# Nanobody substitutions against an NTF2 fold immunity protein

A tryptophan set in a helix is the most distinctive residue of this site, which otherwise consists mostly of loops. The target is an NTF2 fold immunity protein domain-containing protein, and the binder is a 119-residue nanobody. Every structure and binding outcome here is a computational prediction, and none comes from an assay.

Target sequence: MNERESPIQPMEPFDAQAFTLQFATLMNEWEAAFCAAWRAHGETYIHGAEEAIMAQYREKHEAIQRRYREQYREIFVRYCTDKVRKYGGPDGPMSAGMPTQYDGLNAETPCLCVQKNKNRIEVTWDIKTAILPRKIMFIILRRQQQWRIDSYKYQFTNETTWNNGIL

Starting nanobody: EVQLVESGGGLVQAGGSLRLSCAASGFTFRSSPMGWYRQAPGKQRVVVASITSQGTLFYANSVKGRFTISRDNAKNTVYLQMNSLKPEDTAVYYCARLFPPRPRPDDSWGQGTQVTVSS

Structure prediction before any mutation:
Amino acid sequence: MNERESPIQPMEPFDAQAFTLQFATLMNEWEAAFCAAWRAHGETYIHGAEEAIMAQYREKHEAIQRRYREQYREIFVRYCTDKVRKYGGPDGPMSAGMPTQYDGLNAETPCLCVQKNKNRIEVTWDIKTAILPRKIMFIILRRQQQWRIDSYKYQFTNETTWNNGIL
Amino acid sequence: EVQLVESGGGLVQAGGSLRLSCAASGFTFRSSPMGWYRQAPGKQRVVVASITSQGTLFYANSVKGRFTISRDNAKNTVYLQMNSLKPEDTAVYYCARLFPPRPRPDDSWGQGTQVTVSS
């Protein structure tokens, strides 16, 4: 720990637990809303409809994609590092499933926050839902004096393997 | 394109058994956690059982001890063995891919398979 690199004035300390909770909450809300909008749109499909109707269907499809891309990118840029990513990222393929990616992560979920060094915090959430209980570990890095989520890993209960998540 | 095709439902008396199957395609099945959901009339769709790619099983409390989830990676198929069925198990049953690393938003529900348990 290097006290000479710390601010010489009292600043609000970085709350890594709250930061990851807020991120997971926003991502779950985004994913649920996107999934609902996508499925509702798909239910309006009319097989064999004339071209004018199909063009409107495609335009609505594109509008949904744009809306949820904009929301996704806003969350990602606010919370995650801007590194080049092979998979995922703010412009990577959007995905939604059931349950949502961080389902079961909320204010009541047990959490362990460990600062590994001045530039790295690991926040582990122990999700104890009845379905797929697991630990999720967020890796938070300080770059240019900003803390951001760089990656996450997950481990299913009763398994020892940590799996790489995709932001 | 992800496809999930449920089968094996039917009408059964309370105390009876059914075995559901879900044929999956369009994704790497052996590396995906899978689950069974059910939706009773007028209710939300809820997950009742899941299985990880490594074979770890999870059950909702309402079905624990009566239902068994399993998978056959060679056949890209997940199963739900339902024993000691009760009228409250009446629902349309669906399979799904669970907790994948940020998949594309094109996972659709299948048609499901109706399970009806009479008293």

Numbering runs sequentially along each chain, without an antibody scheme, and CDR1 to CDR3 are the nanobody's binding loops. Each step modifies the best design so far, the incumbent, and is compared with it. All substitutions are in the binder.

## Step 1: p.Phe58Leu

Is a gain, a loss or no change predicted from p.Phe58Leu?

A loss. This CDR2 position trades an aromatic ring for a smaller branched side chain. Neither design is placed reliably on the target, so contacts cannot explain the result.

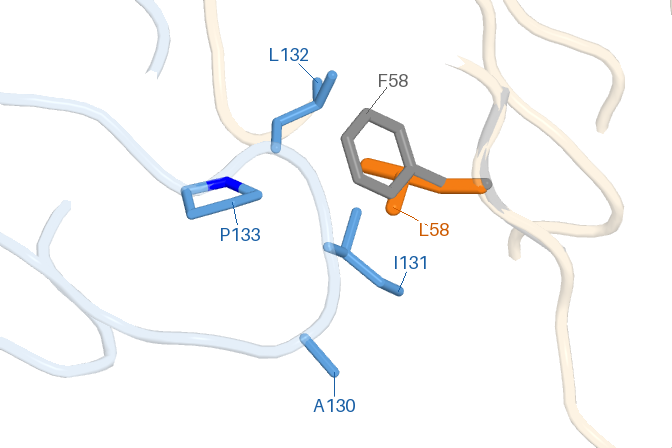
The p.Phe58Leu site near target Ile131, Leu132 and Pro133, with the old binder laid onto the new pose (old side chain gray, new orange, target blue). The close-ups each come from a single predicted structure, whose polar contacts are dashed; some don't hold up in repeat predictions, and the text doesn't count them.

## Step 2: p.Thr56Arg

How does p.Thr56Arg affect the modelled bound state?

It is destabilised. A small CDR2 hydroxyl side chain becomes long and positively charged, but both poses are too uncertain to show why that hurts. The starting design remains the incumbent.

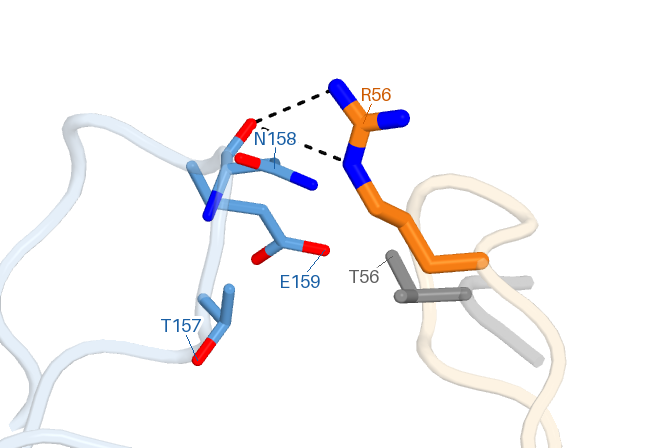
The p.Thr56Arg site with target Thr157, Asn158 and Glu159.

## Step 3: p.Asp106Leu

Is p.Asp106Leu expected to reinforce the interaction with the target?

Yes, it is likely reinforced. With Asp106 in CDR3 the binder has no dependable placement, whereas Leu106 rests against target Phe34, Trp38, Ser95 and Ala96. This largely nonpolar patch plausibly prefers a hydrocarbon to a carboxylate, which is costly to remove from water. Leu106 is carried forward.

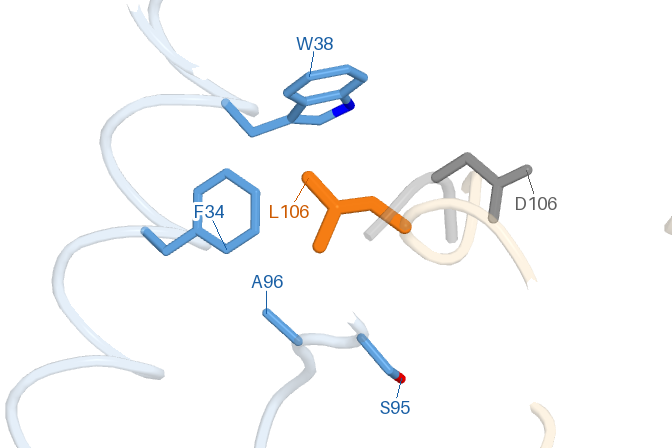
The p.Asp106Leu site with target Phe34, Trp38, Ser95 and Ala96.

## Step 4: p.Thr52Met/p.Leu106Val

Gain, loss or no change in predicted binding from p.Thr52Met/p.Leu106Val?

A large loss. In the incumbent, CDR2 Thr52 lies against target Phe156 and Glu159 and hydrogen-bonds to the latter. Methionine lacks that hydroxyl, and valine at 106 has less reach toward the aromatic patch. The variant cannot be placed reliably, and either substitution could be responsible.

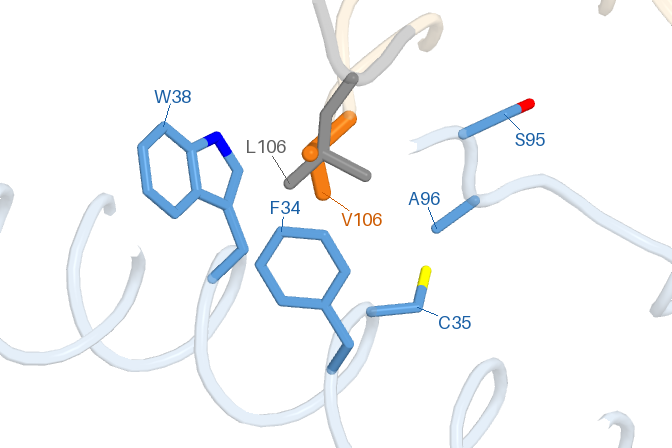
The p.Leu106Val site with target Phe34, Cys35 and Trp38.

## Step 5: p.Leu98Tyr

How would you characterise the computed impact of p.Leu98Tyr on the bound state?

It is strongly destabilised. CDR3 Leu98 only grazes target Leu132, yet with tyrosine no convincing pose remains. A light contact need not mean spare room, and the rigid, polar-tipped ring may not fit.

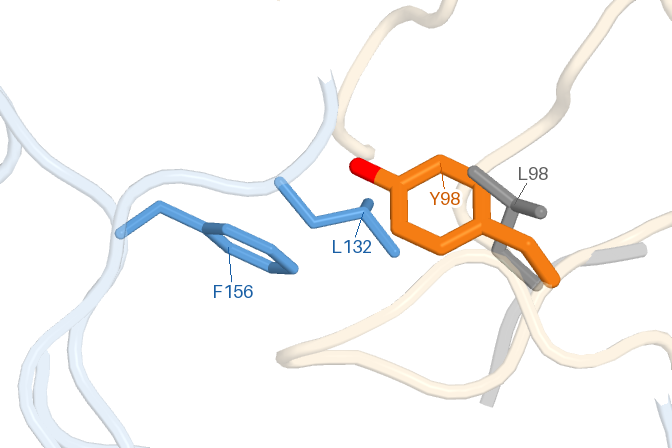
The p.Leu98Tyr variant laid onto the earlier pose, with target Leu132 and Phe156.

## Step 6: p.Phe99Glu/p.Pro105Arg

Is the modelled interaction likely to be reinforced by p.Phe99Glu/p.Pro105Arg?

No, it is likely undermined. In CDR3, Phe99 sits against target Leu132, Arg134 and Phe156, while Pro105 has no lasting partner. The variant's placement is uncertain. Replacing the ring with a charge could cost packing, and removing proline could loosen the loop, but the two effects are not separated.

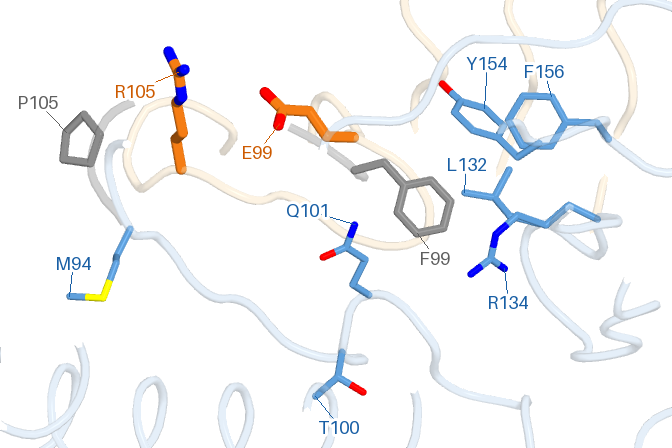
The p.Phe99Glu/p.Pro105Arg sites with target Met94, Leu132, Arg134 and Phe156.

## Step 7: p.Pro105Leu/p.Leu106Ile

Does p.Pro105Leu/p.Leu106Ile bring a predicted gain, a loss or no change?

Essentially no change. Unlike the proline, Leu105 brushes target Ser95, Ala96 and Gly97. Ile106 keeps target Phe34, Trp38 and Ser95 but gives up Ala96, and binder Asp107 gains a salt bridge to target Arg39. The patch seems to tolerate leucine's isomer, but the new contacts bring no net benefit, and the incumbent stays.

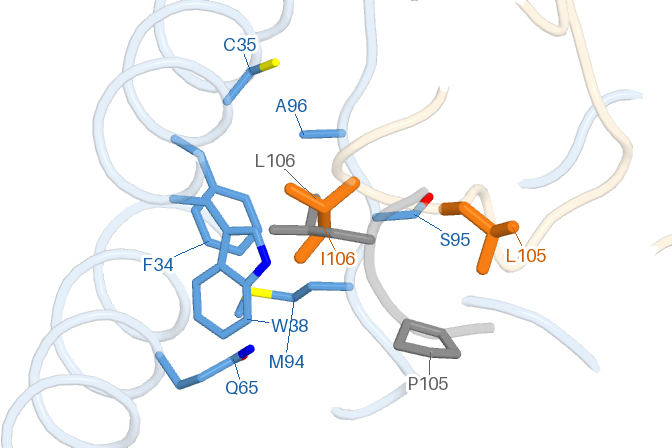
The p.Pro105Leu/p.Leu106Ile sites with target Phe34, Trp38, Ser95 and Ala96.

## Step 8: p.Phe58Trp

What is p.Phe58Trp predicted to do to the bound state?

It destabilises it. Binder Phe58 nestles against target Ile131, Pro133 and Thr157, while the tryptophan variant has no trustworthy pose. Aromatic character alone appears insufficient, perhaps because the larger ring system fits these loops poorly.

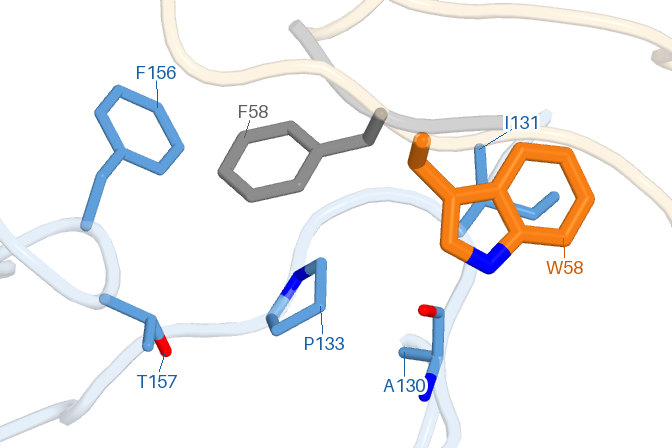
The p.Phe58Trp site with target Ile131, Pro133 and Thr157.

## Step 9: p.Phe58Met

Should we expect p.Phe58Met to reinforce the interaction?

No, it is predicted to be severely undermined. The same ring contacts give way to an unresolved placement. Methionine is hydrophobic but flexible, and together with the leucine and tryptophan results this suggests a need for a flat ring of phenylalanine's size.

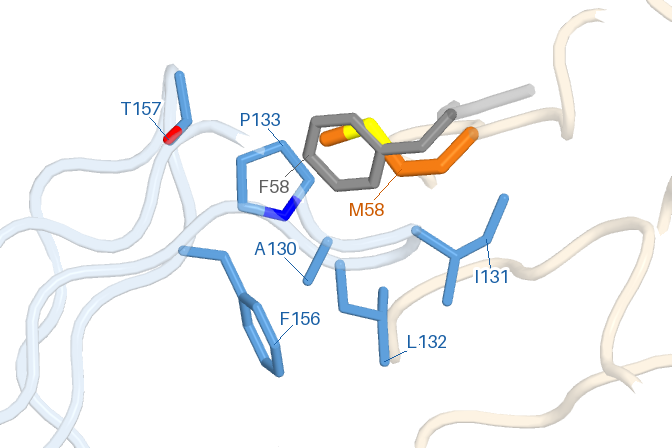
The p.Phe58Met site with target Ile131, Leu132, Pro133 and Thr157.

## Step 10: p.Gln54Gly

Gain, loss or no change in computed binding from p.Gln54Gly?

No appreciable change. CDR2 Gln54 leans on target Glu159 and hydrogen-bonds to Thr161, whereas glycine only skims Glu159. That bond may be worth little in competition with water, or glycine's backbone freedom may compensate. The incumbent keeps Gln54.

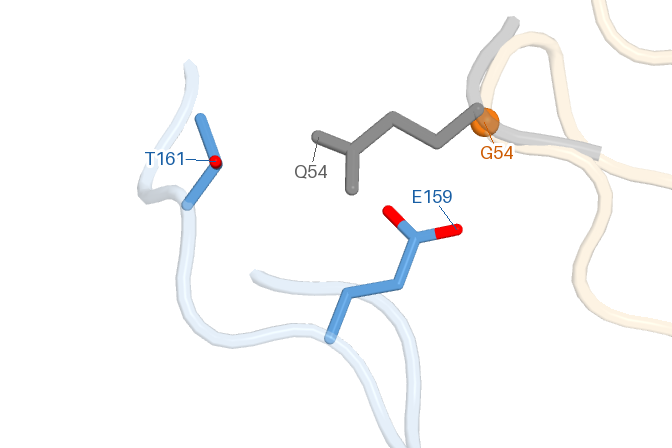
The p.Gln54Gly site with target Glu159 and Thr161.

## Step 11: p.Ser50Tyr/p.Arg102Asn

How does the modelled bound state respond to p.Ser50Tyr/p.Arg102Asn?

It is strongly destabilised. CDR2 Ser50 hydrogen-bonds to the backbone of target Ile131, and CDR3 Arg102 lies against target Ile166. The variant has no reliable pose. Tyrosine probably cannot put its hydroxyl where serine does, and asparagine lacks arginine's reach and charge, so either may contribute.

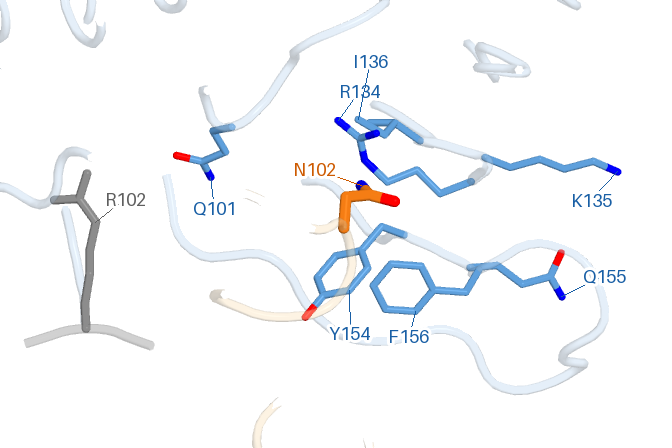
The p.Arg102Asn site, with the variant laid onto the earlier pose, near target Gln101, Arg134 and Phe156.

## Step 12: p.Gln54Gly/p.Arg102Gly

Is p.Gln54Gly/p.Arg102Gly predicted to reinforce the interaction?

No, it is likely undermined. The side chains that meet target Glu159, Thr161 and Ile166 are removed, and the placement becomes doubtful. Because p.Gln54Gly alone is about neutral, suspicion falls on p.Arg102Gly, which may cost packing or leave CDR3 too mobile.

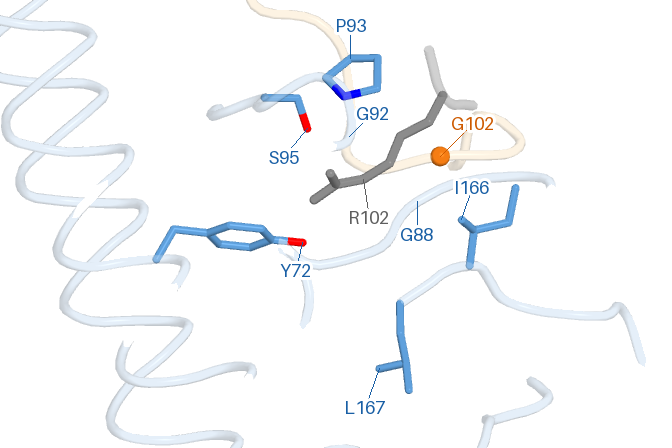
The p.Arg102Gly site with target Pro93, Ser95 and Ile166.

## Step 13: p.Thr52Arg/p.Pro100Gln

Is the prediction for p.Thr52Arg/p.Pro100Gln a gain, a loss or no change?

A large loss. Binder Thr52 again gives up the hydroxyl suited to target Glu159, and no clear pose results, although arginine offers a complementary charge. Both replacements of Thr52 fit a preference for something compact, but neither is tested alone. Pro100 has no persistent target contact, yet it may help shape CDR3.

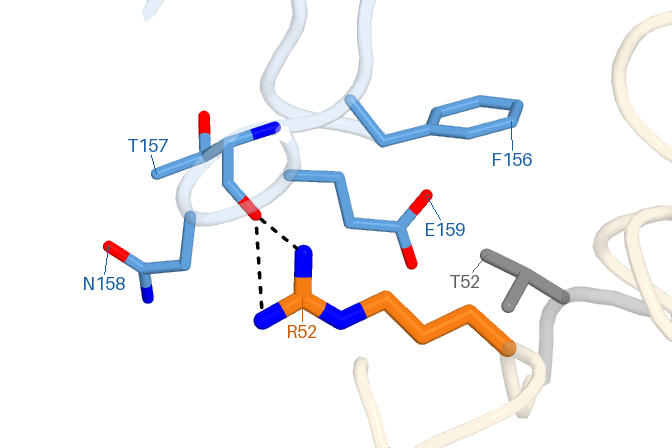
The p.Thr52Arg site with target Phe156, Thr157, Asn158 and Glu159.

## Step 14: p.Gln54His/p.Phe58Val

What is the expected impact of p.Gln54His/p.Phe58Val on the bound state?

It is destabilised. Histidine replaces the binder's amide beside target Glu159 and Thr161, valine replaces its ring beside Ile131 and Pro133, and the pose becomes uncertain. The other losses at position 58 make valine a plausible cause, without clearing histidine.

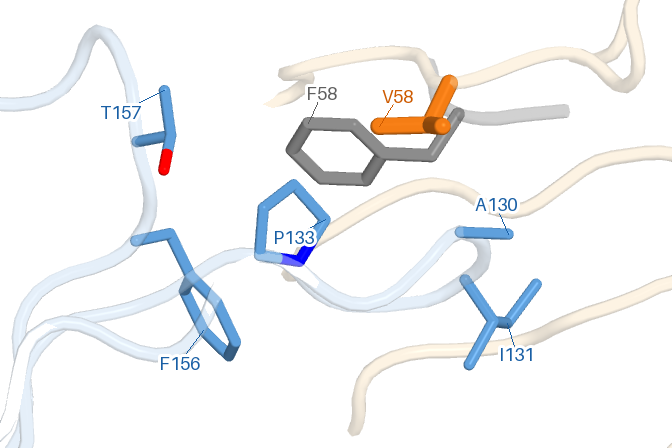
The p.Phe58Val site with target Ile131, Pro133 and Thr157.

## Step 15: p.Gln54Arg/p.Leu57Gly

Is the computed interaction likely to be reinforced by p.Gln54Arg/p.Leu57Gly?

Yes, and greatly. Arg54 lies along target Glu159 and Thr161, without glutamine's hydrogen bond. Its positive charge may suit the glutamate, although no salt bridge is seen. Position 57, also in CDR2, makes no sustained contact before or after, so any effect of glycine presumably comes through loop shape.

Elsewhere, binder Ser50 and Phe58 gain packing against target Leu132, and binder Leu98 against target Ile131. Binder Pro33 loses target Phe156, and binder Leu106 loses target Phe34. The credit belongs to the pair, and both substitutions are carried forward.

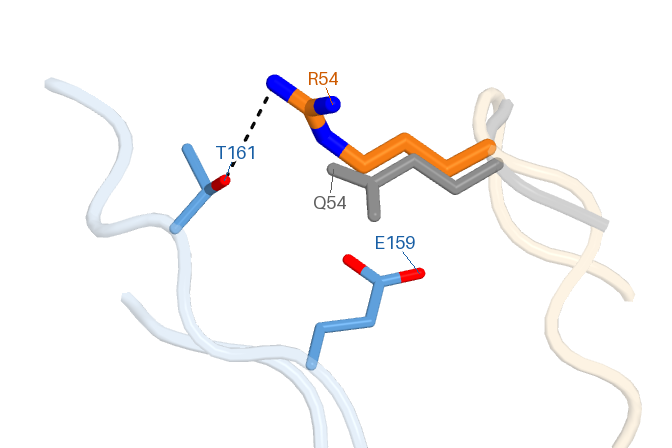
The p.Gln54Arg site with target Glu159 and Thr161.

## Step 16: p.Asp107Asn

Gain, loss or no change in modelled binding from p.Asp107Asn?

A loss. CDR3 Asp107 makes a backbone hydrogen bond to target Arg39, whereas Asn107 merely rests against it. The side chains are similar in size, so the negative charge may help hold the arginine in position.

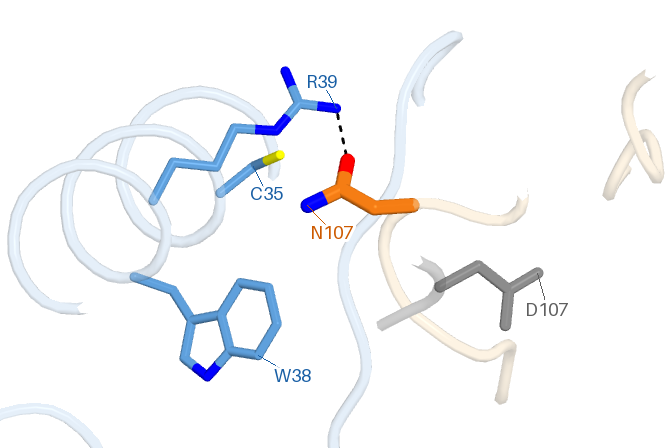
The p.Asp107Asn site with target Cys35, Trp38 and Arg39.

## Step 17: p.Arg54Thr

How would you describe the predicted effect of p.Arg54Thr on the bound state?

It is strongly destabilised. Thr54 hydrogen-bonds to target Glu159, and binder Arg102 gains a hydrogen bond to target Gln101, but Arg54's packing along Glu159 and Thr161 is gone. In this background, arginine's length or charge appears to be worth more than the new bonds.

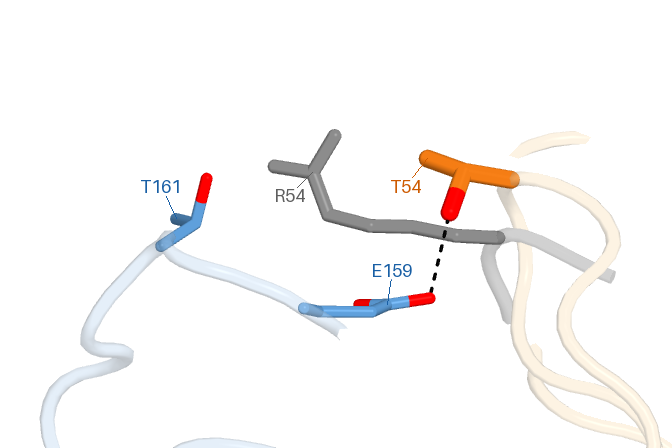
The p.Arg54Thr site with target Glu159 and Thr161.

## Step 18: p.Thr56Ser/p.Arg102Gln

Is p.Thr56Ser/p.Arg102Gln expected to reinforce the interaction?

No, it is predicted to be heavily undermined. Ser56 preserves threonine's packing and hydrogen bond with target Glu159. Binder Arg102 lightly touches target Ser95 and Ile166, and Gln102 lightly touches Pro93 and Ser95. Binder Asp107 also loses its backbone bond to target Arg39, hinting at a CDR3 shift. These modest differences do not fully explain so large a loss or assign it to one substitution.

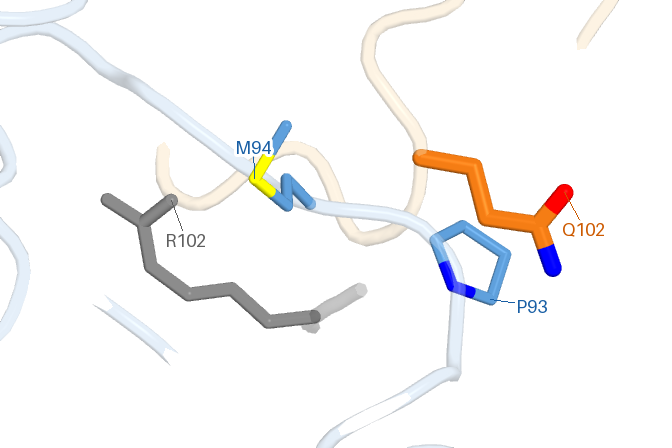
The p.Arg102Gln site, with the old binder laid onto the new pose, near target Pro93 and Met94.

## What the target wants

The best design overall is that of step 15, p.Gln54Arg/p.Leu57Gly/p.Asp106Leu relative to the start. It ranks far above the start in predicted binding, and its interface is modelled with moderate confidence.

Final nanobody: EVQLVESGGGLVQAGGSLRLSCAASGFTFRSSPMGWYRQAPGKQRVVVASITSRGTGFYANSVKGRFTISRDNAKNTVYLQMNSLKPEDTAVYYCARLFPPRPRPLDSWGQGTQVTVSS

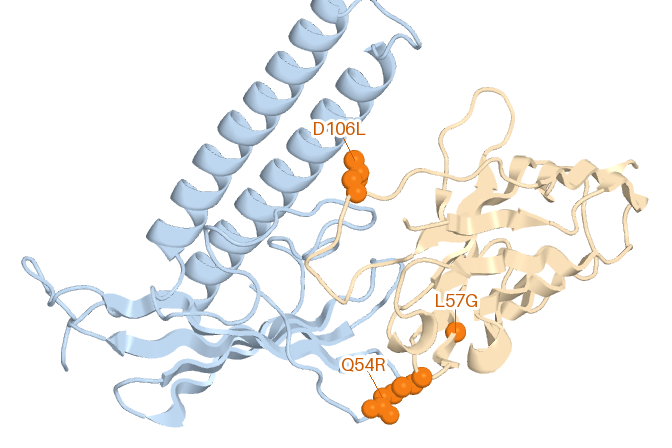
The whole final complex, with the target pale blue, the binder pale orange and side chains that differ from the start as orange spheres.

At the target's helix, the predictions favor a leucine-sized hydrophobic side chain at binder position 106, which in the final design meets Trp38, Arg39 and the loop residue Ala96. Next to it they favor an acidic Asp107, facing target Arg39.

Around target Glu159, they favor the long, positive Arg54, accompanied by Gly57, whose own contribution is untested. Binder Thr52 and Thr56 supply hydrogen bonds to the glutamate.

The target's nonpolar Ile131, Leu132 and Pro133 are covered by binder Pro33, Phe58 and Leu98, with framework Tyr37 and Val47, while Ser50 bonds to the target backbone. Phenylalanine is preferred to every alternative tried at 58. Binder Phe99 adds packing against target Pro99, Gln101 and Arg134, and binder Pro103 against target Pro93.

The predictions argue against aspartate at 106, asparagine at 107, threonine at 54, arginine at 56 and tyrosine at 98. They also discourage replacing Ser50, Thr52, Phe99 or Arg102, though that evidence comes from paired substitutions. Across this site, they favor side chains of suitable size and charge over simply adding contacts.